# Mutating an antibody Fv against archaeal ribosomal protein L14e

Target, archaeal 50S ribosomal protein L14e: MFKPGLICRKTAGQEKGRVCIVLDVKDNLATIDGYVRKRKCNIGHLEPLASVELPNGASHEDILVLLEASGFKNGGIDKKKKAMKERWKKKSKAR

Starting Fv, with heavy (HC) and light (LC) chains each numbered sequentially: VH: DVQLQESGPSLVKPSQTLSLTCSVTGDSIRIGFVSWIRKFPGNRLEYMGYVNIFGQTDYNPSLKSRISITRDTSKNQYYLDLNSVTTEDTATYYCANMVKFYWGQGTLVTVSA VL: DIVLTQSPATLSVTPGNSVSLSCRASQSIRFLSHWYQQKSHESPRLLIKFSDQTHSGIPSRFSGSGSGTDFTLSINSVETEDFGMYFCQQLSSSPHTFGGGTKLEIK

This is the structural model for those sequences.
Amino acid sequence: MFKPGLICRKTAGQEKGRVCIVLDVKDNLATIDGYVRKRKCNIGHLEPLASVELPNGASHEDILVLLEASGFKNGGIDKKKKAMKERWKKKSKAR
Amino acid sequence: DVQLQESGPSLVKPSQTLSLTCSVTGDSIRIGFVSWIRKFPGNRLEYMGYVNIFGQTDYNPSLKSRISITRDTSKNQYYLDLNSVTTEDTATYYCANMVKFYWGQGTLVTVSA
Amino acid sequence: DIVLTQSPATLSVTPGNSVSLSCRASQSIRFLSHWYQQKSHESPRLLIKFSDQTHSGIPSRFSGSGSGTDFTLSINSVETEDFGMYFCQQLSSSPHTFGGGTKLEIK
């Protein structure tokens, strides 16, 4: 089930809720990248969402573009909620 | 193994709504989203839009006022509605997944009075 | 919108000869270029993904190259089964546009 090209959501830690792609799997550890720091992560902390074909030698930026092209814009975060939060921040600064 | 199949009317009158269904069978829902693409007479392909697993949509701006893409996860079906069609909407319509590269067989829709 | 310009529009070739098909993007699409073959009455068939990776089951005579804005599909020793339409596509940004196509036909 866990294999390269699996798109997941993190279920634990500081990056909980963020979307990532599995780049490699060895035993119970997956190398992940995406809206998370590239790192090894226990597969028990990953919720599978979808599968995609992976490019060879993709950079972090390339992985983010692939996630957007795969329908995971903004890591699955609600754009309206994010825009409202940023608008509030700008309003606070102007004071 | 995943299969996609388009279905719907083959003839639609101008000003009506074109409605198509994409049925997905086999290894259900590892595809994350379904896109609609059409091929015009003269072999031009046009990306129309998609709906993803969160129900979010992305539409070609050229169609944004007329297009609706929806899904029914209980039936594993995806739907295309294109409003106010003209003869220029005559095309073969495909549903596809552009990142796992599954394509339906396509369905020809003719818009004619 | 990112415009993909394919050239030539039509390419006549004798079987056994090699050809190259061009796809040029109006802005960088990095490696996010795919190539499809489409024969009459069939769905598009993926040949090359991510500009230079041959898809599983595709004959080795097909190859892709390029990055950024200029991409090439090469067919070494064209066979009669290769005649048809060829399209490039970009997935770098929405809308995920296609090129206008190149028709490969027997000379």

All structures and outcomes were computed rather than measured, and real binding may differ.

## Design 1: LC arginine 30 to asparagine, LC glutamine 53 to tyrosine

These mutations were a large predicted loss for binding. LC Arg30 (CDR-L1) had formed a salt bridge with target Asp62, and LC Gln53 (CDR-L2) had rested against target Asn56. Neutral asparagine cannot keep that bridge, but no reliable pose emerged to apportion blame.

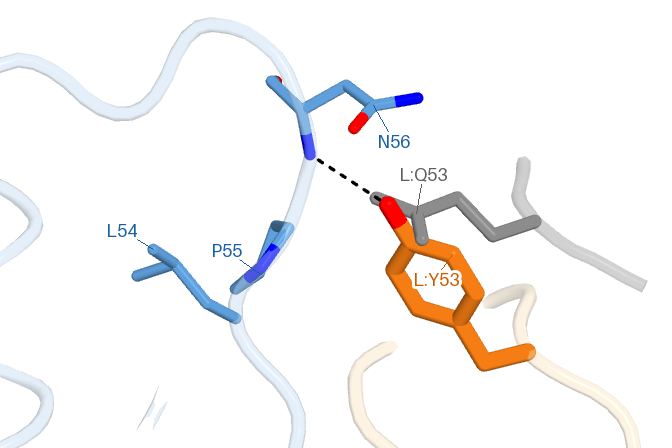
LC glutamine 53 to tyrosine near target Leu54, Pro55 and Asn56, with the old side chain gray, the new orange and the target blue. Here and below, any dashes link polar atoms that lie close in one sampled model; a bond that most other predictions lack is treated as absent in the text.

## Design 2: HC phenylalanine 33 to lysine, HC aspartate 58 to glutamate

This design was expected to fall short of the incumbent, still the starting Fv. HC Lys33 (CDR-H1) kept the contact with target Ser70 and hydrogen-bonded to the Ala69 backbone. However, the pose shifted, and HC 58 (CDR-H2) lost its salt bridge to target Lys73 and approached Glu68, a probable repulsion.

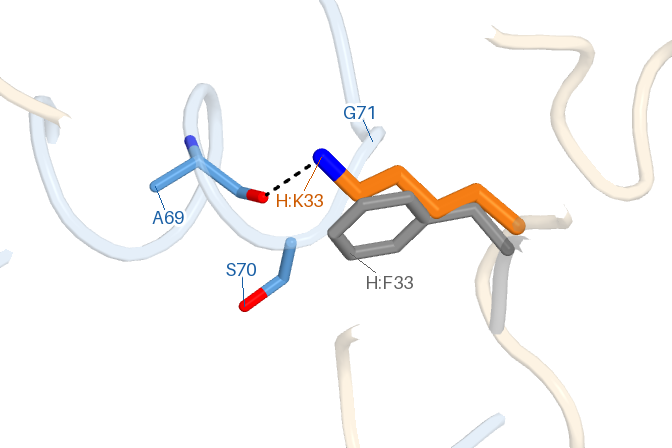
HC phenylalanine 33 to lysine near target Ala69, Ser70 and Gly71.

## Design 3: HC glycine 32 to leucine, HC asparagine 52 to tryptophan

Predicted target engagement was greatly reduced. HC Gly32 had grazed target Ala50, while HC Asn52 (CDR-H2) had hydrogen-bonded to the target Gly71 backbone. The design could not be placed with confidence, perhaps because the larger side chains crowded the interface.

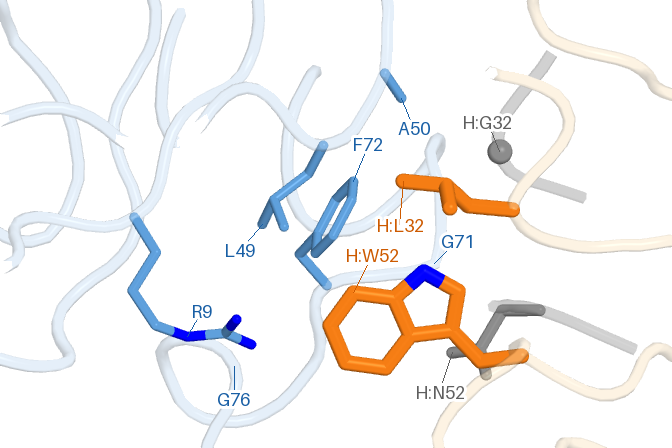
HC asparagine 52 to tryptophan and glycine 32 to leucine near target Ala50, Gly71 and Phe72.

## Design 4: HC asparagine 52 to serine, HC phenylalanine 54 to tryptophan

With these mutations introduced, modelled binding weakened. HC Phe54 had lain against target Phe72 and Gly76. Serine may be too short to replace asparagine's hydrogen bond, or tryptophan too bulky, but the pose was too uncertain to tell.

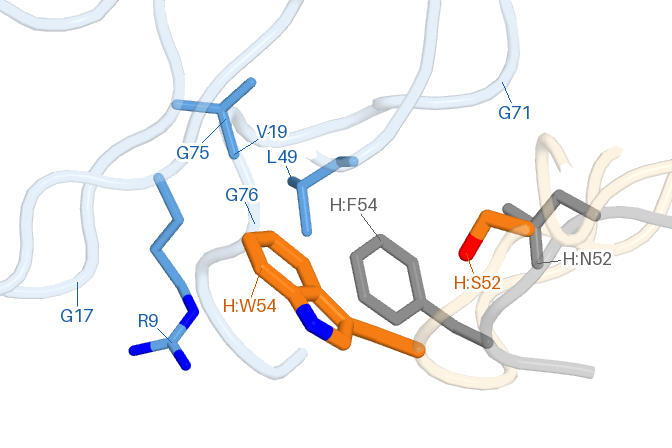
HC phenylalanine 54 to tryptophan and asparagine 52 to serine near target Arg9, Gly71 and Gly76.

## Design 5: HC asparagine 52 to alanine, HC glutamine 56 to methionine

The pair was predicted to destabilize binding. HC Gln56 had only brushed target Gly71, whereas alanine removed the hydrogen-bonding amide at HC 52, plausibly the greater cost. No dependable pose was found.

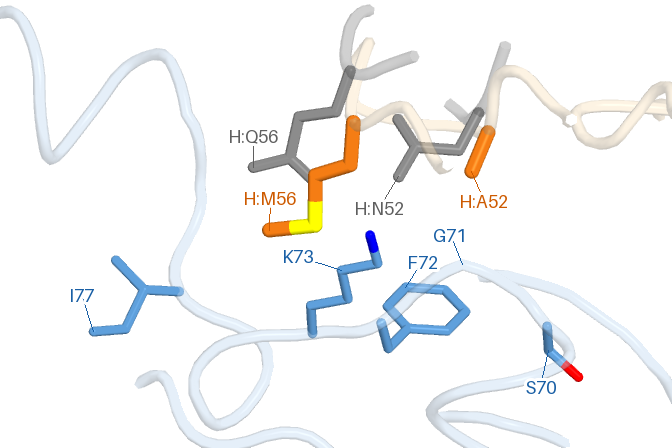
HC glutamine 56 to methionine and asparagine 52 to alanine near target Gly71, Phe72 and Lys73.

## Design 6: HC tyrosine 50 to phenylalanine, LC phenylalanine 50 to leucine

These mutations were a predicted loss for binding. HC Tyr50 had met target Gly71, and LC Phe50 had covered target Glu53, Leu54, Pro55 and Leu66. Losing either the hydroxyl or the broad LC ring may have mattered; the pose was unresolved.

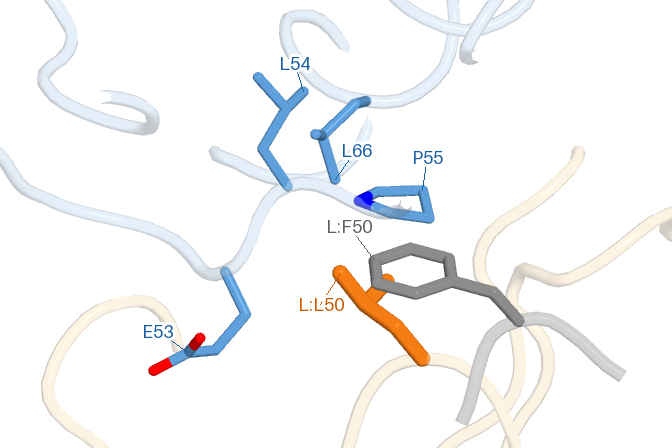
LC phenylalanine 50 to leucine near target Glu53, Leu54, Pro55 and Leu66.

## Design 7: HC phenylalanine 54 to glutamate, HC valine 99 to glutamine

This design was expected to far surpass the incumbent, and replaced it. HC Glu54 traded nonpolar contacts for a salt bridge with target Arg9. HC Gln99 (CDR-H3) retained the contacts with target Val52 and Ser70 and added a backbone-to-backbone hydrogen bond with Glu53, which HC Lys100 now also touched. Either mutation could have driven the gain.

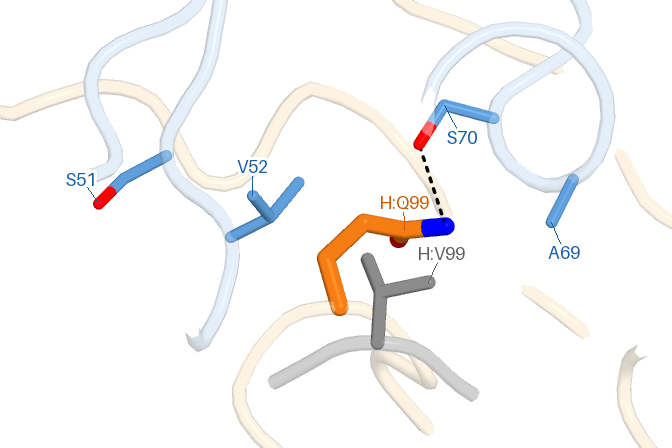
HC valine 99 to glutamine near target Ser51, Val52, Ala69 and Ser70.

## Design 8: HC glycine 55 to lysine, LC lysine 49 to threonine

Predicted engagement fell below the incumbent's. HC 55 made no stable contact either way. Framework LC Lys49 had formed a salt bridge with target Glu53, which threonine scarcely reached. HC Gln99 and Lys100 also lost Glu53, suggesting that the bridge had steadied this region.

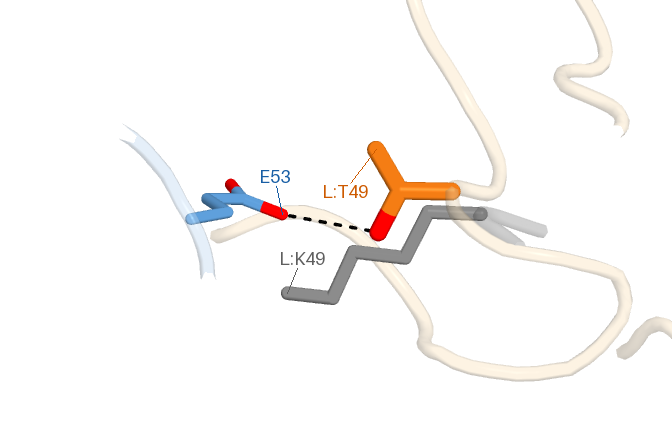
LC lysine 49 to threonine near target Glu53.

## Design 9: HC glycine 55 to aspartate, LC phenylalanine 50 to methionine

Once these were introduced, modelled binding weakened sharply. HC 55 again lacked lasting contacts. LC Met50 met target Leu66 instead of Glu53 and Pro55, the pose moved, and HC Gln99 lost its backbone hydrogen bond. A flexible chain seemed a poor substitute for the ring, although losing glycine may also have strained CDR-H2.

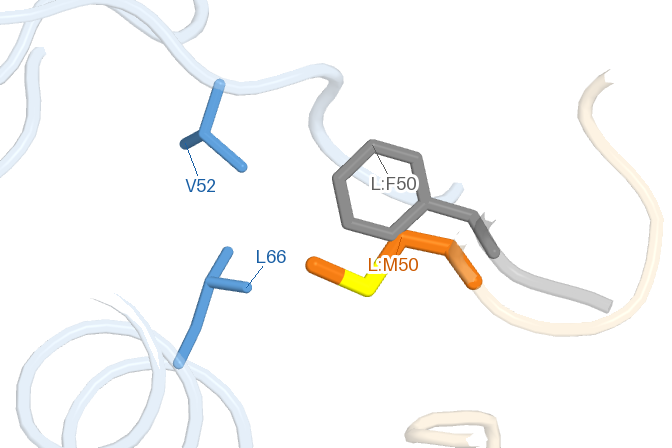
LC phenylalanine 50 to methionine near target Val52 and Leu66, with the old binder overlaid on the new pose.

## Design 10: HC tyrosine 50 to asparagine, LC glutamine 53 to phenylalanine

The pair was predicted to be strongly destabilizing for binding. It removed the HC ring beside target Gly71 and the LC amide that, since design 7, had hydrogen-bonded to the target Asn56 backbone. Without a trustworthy pose, the cause remained open.

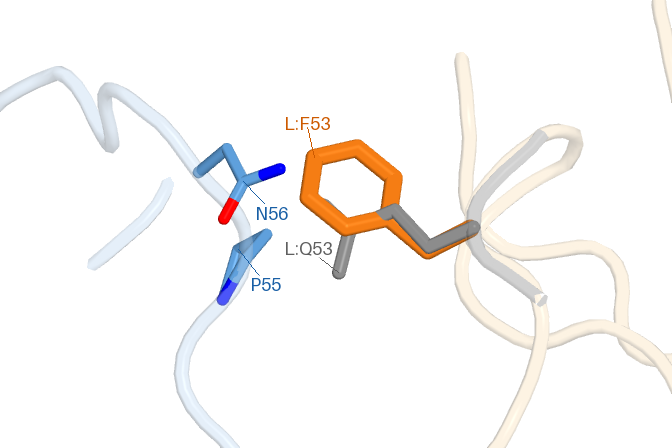
LC glutamine 53 to phenylalanine near target Pro55 and Asn56, overlaid on the earlier pose.

## Design 11: HC isoleucine 53 to valine, HC phenylalanine 101 to tyrosine

These mutations were a large predicted loss. HC 53 exchanged a marginal contact with target Leu49 for one with Phe72, while HC 101 (CDR-H3) lost target Glu53. The binder shifted and HC Gln99 lost its backbone hydrogen bond, so even conservative changes apparently disturbed the fit.

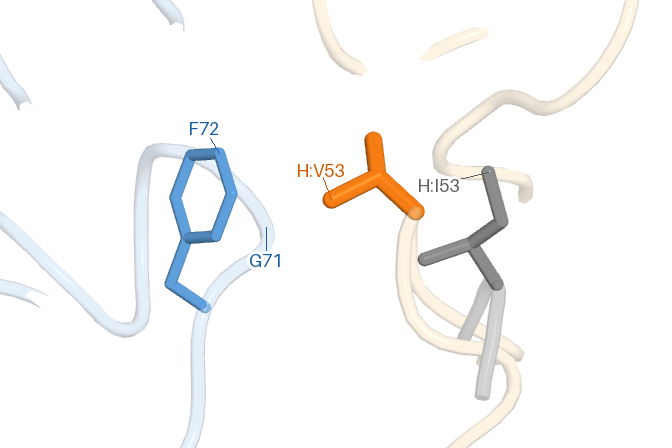
HC isoleucine 53 to valine near target Gly71 and Phe72, with the old binder overlaid on the new pose.

## Design 12: HC isoleucine 29 to phenylalanine, LC glutamine 53 to methionine

This design was expected to bind less well than the incumbent. HC 29 (CDR-H1), formerly just touching target Ser51, reached Lys3. LC Met53 lay against target Pro55 and Asn56 but lost the hydrogen bond, which the added nonpolar contact may not have repaid.

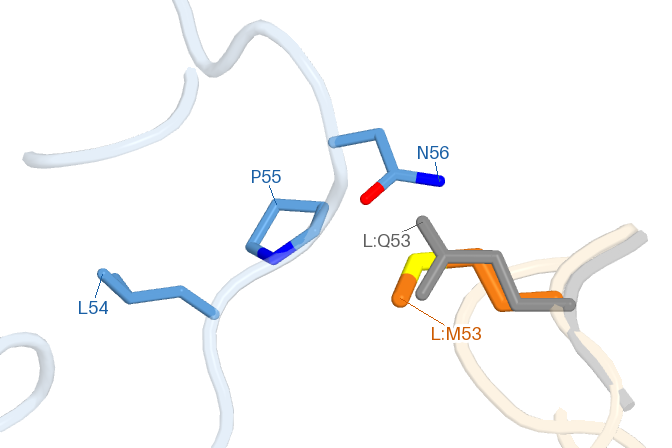
LC glutamine 53 to methionine near target Leu54, Pro55 and Asn56.

## Design 13: LC leucine 32 to phenylalanine, LC glutamine 53 to glutamate

Predicted engagement improved greatly, and this design became the incumbent. LC Leu32 (CDR-L1) had contacted only target Val65, whereas the larger ring also covered Asp62 and Leu66 on the same helix. LC Glu53 hydrogen-bonded to both the backbone and side chain of target Asn56. The two contributions were not separated.

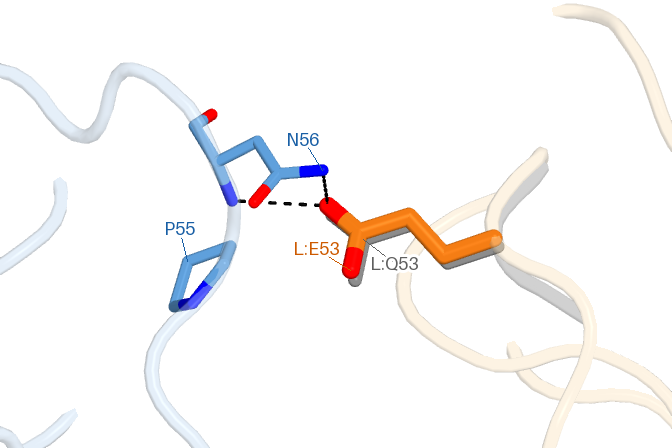
LC glutamine 53 to glutamate near target Pro55 and Asn56.

## Design 14: HC asparagine 52 to aspartate, LC leucine 91 to glutamate

With these introduced, modelled binding weakened greatly. HC 52 lost its hydrogen bond, by then to the target Ser70 backbone, probably because aspartate cannot donate one. LC 91 (CDR-L3) still only skimmed target Val65 and Ala69, leaving its new charge without an evident partner.

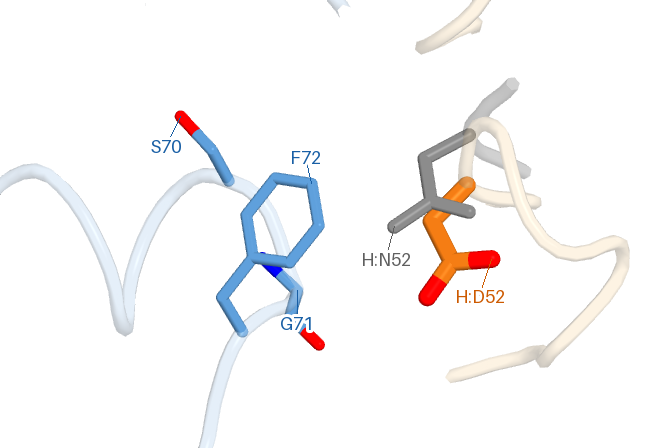
HC asparagine 52 to aspartate near target Ser70, Gly71 and Phe72.

## Design 15: HC glutamate 54 to valine, HC glutamine 99 to serine

The pair was predicted to destabilize binding. HC Val54 lost target Arg9 and Phe72. HC Ser99 preserved the hydrogen bonds to target Glu53 and Ser70, though it no longer packed against Ser70, making the missing salt bridge the likelier cause.

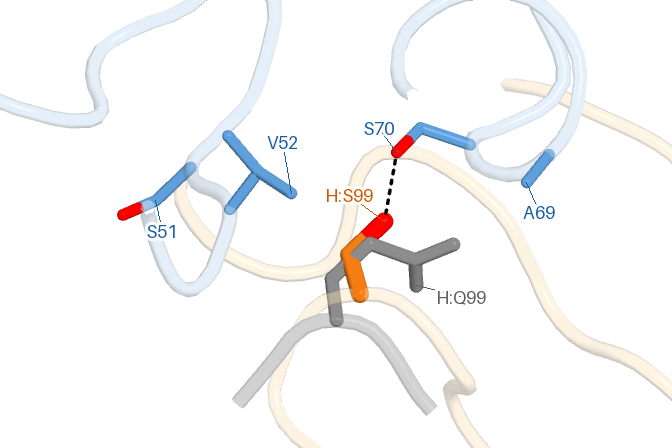
HC glutamine 99 to serine near target Ser51, Val52, Ala69 and Ser70.

## Design 16: HC phenylalanine 33 to isoleucine, HC glutamine 56 to threonine

These mutations were a predicted gain and were carried forward. HC Ile33 kept target Ser70 but released Ala69, and HC Thr56 turned a glancing contact with target Gly71 into a firm one. HC Tyr50 gained target Ser70, and HC Asn52 bonded to the Gly71 backbone, suggesting that smaller side chains let CDR-H2 settle closer.

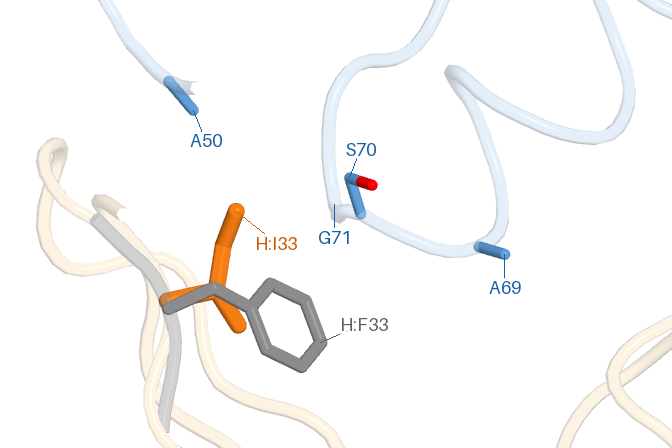
HC phenylalanine 33 to isoleucine near target Ala69, Ser70 and Gly71.

## Design 17: HC isoleucine 31 to valine, LC glutamate 53 to aspartate

This design was expected to roughly equal the incumbent, which was retained. HC 31 lost faint contacts with target Ala50 and Ser51, and the shorter LC Asp53 lost target Pro55 and Asn56. The contacts did not explain the unchanged outcome.

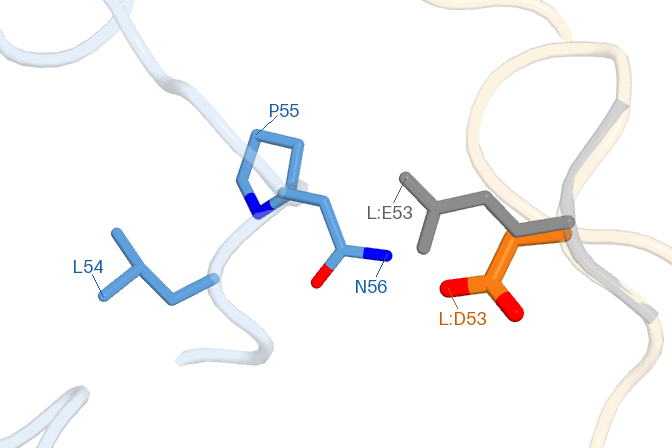
LC glutamate 53 to aspartate near target Leu54, Pro55 and Asn56.

## What the predictions favored

Design 16 was the best overall, with a confidently modelled interface and far better predicted binding than the start. It combined HC Ile33, Glu54, Thr56 and Gln99 with LC Phe32 and Glu53.

Final sequence: VH: DVQLQESGPSLVKPSQTLSLTCSVTGDSIRIGIVSWIRKFPGNRLEYMGYVNIEGTTDYNPSLKSRISITRDTSKNQYYLDLNSVTTEDTATYYCANMQKFYWGQGTLVTVSA VL: DIVLTQSPATLSVTPGNSVSLSCRASQSIRFFSHWYQQKSHESPRLLIKFSDETHSGIPSRFSGSGSGTDFTLSINSVETEDFGMYFCQQLSSSPHTFGGGTKLEIK

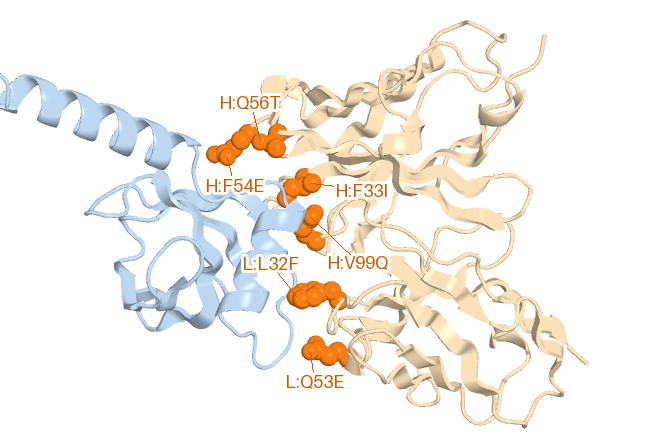
The final complex, with the target pale blue, the binder pale orange and side chains differing from the start as orange spheres.

Because mutations came in pairs, single-position preferences remained inferences. The predictions favored complementary charges: HC Glu54 for target Arg9, HC Lys100 for target Glu53 and LC Arg30 for target Asp62, with LC Lys49 retained. Along target Ser70 to Phe72, they favored hydrogen-bond donors at HC Tyr50 and Asn52, flanked by compact HC Ile33 and Thr56 and nonpolar HC Ile53. HC Arg30 and Gln99 paired with the target backbone at Ser51 and Glu53. Aromatic LC Phe31, Phe32 and Phe50 covered target Pro55 and the Asp62 to Leu66 helix face, and HC Phe101 met target Glu53. LC 53 suited a polar or acidic side chain, although its hydrogen bonds appeared dispensable.

The predictions argued against replacing HC Tyr50, Asn52 or Gly55 or LC Phe50, placing aromatic or nonpolar residues at LC 53, breaking salt bridges, and bringing an acid close to target Glu68.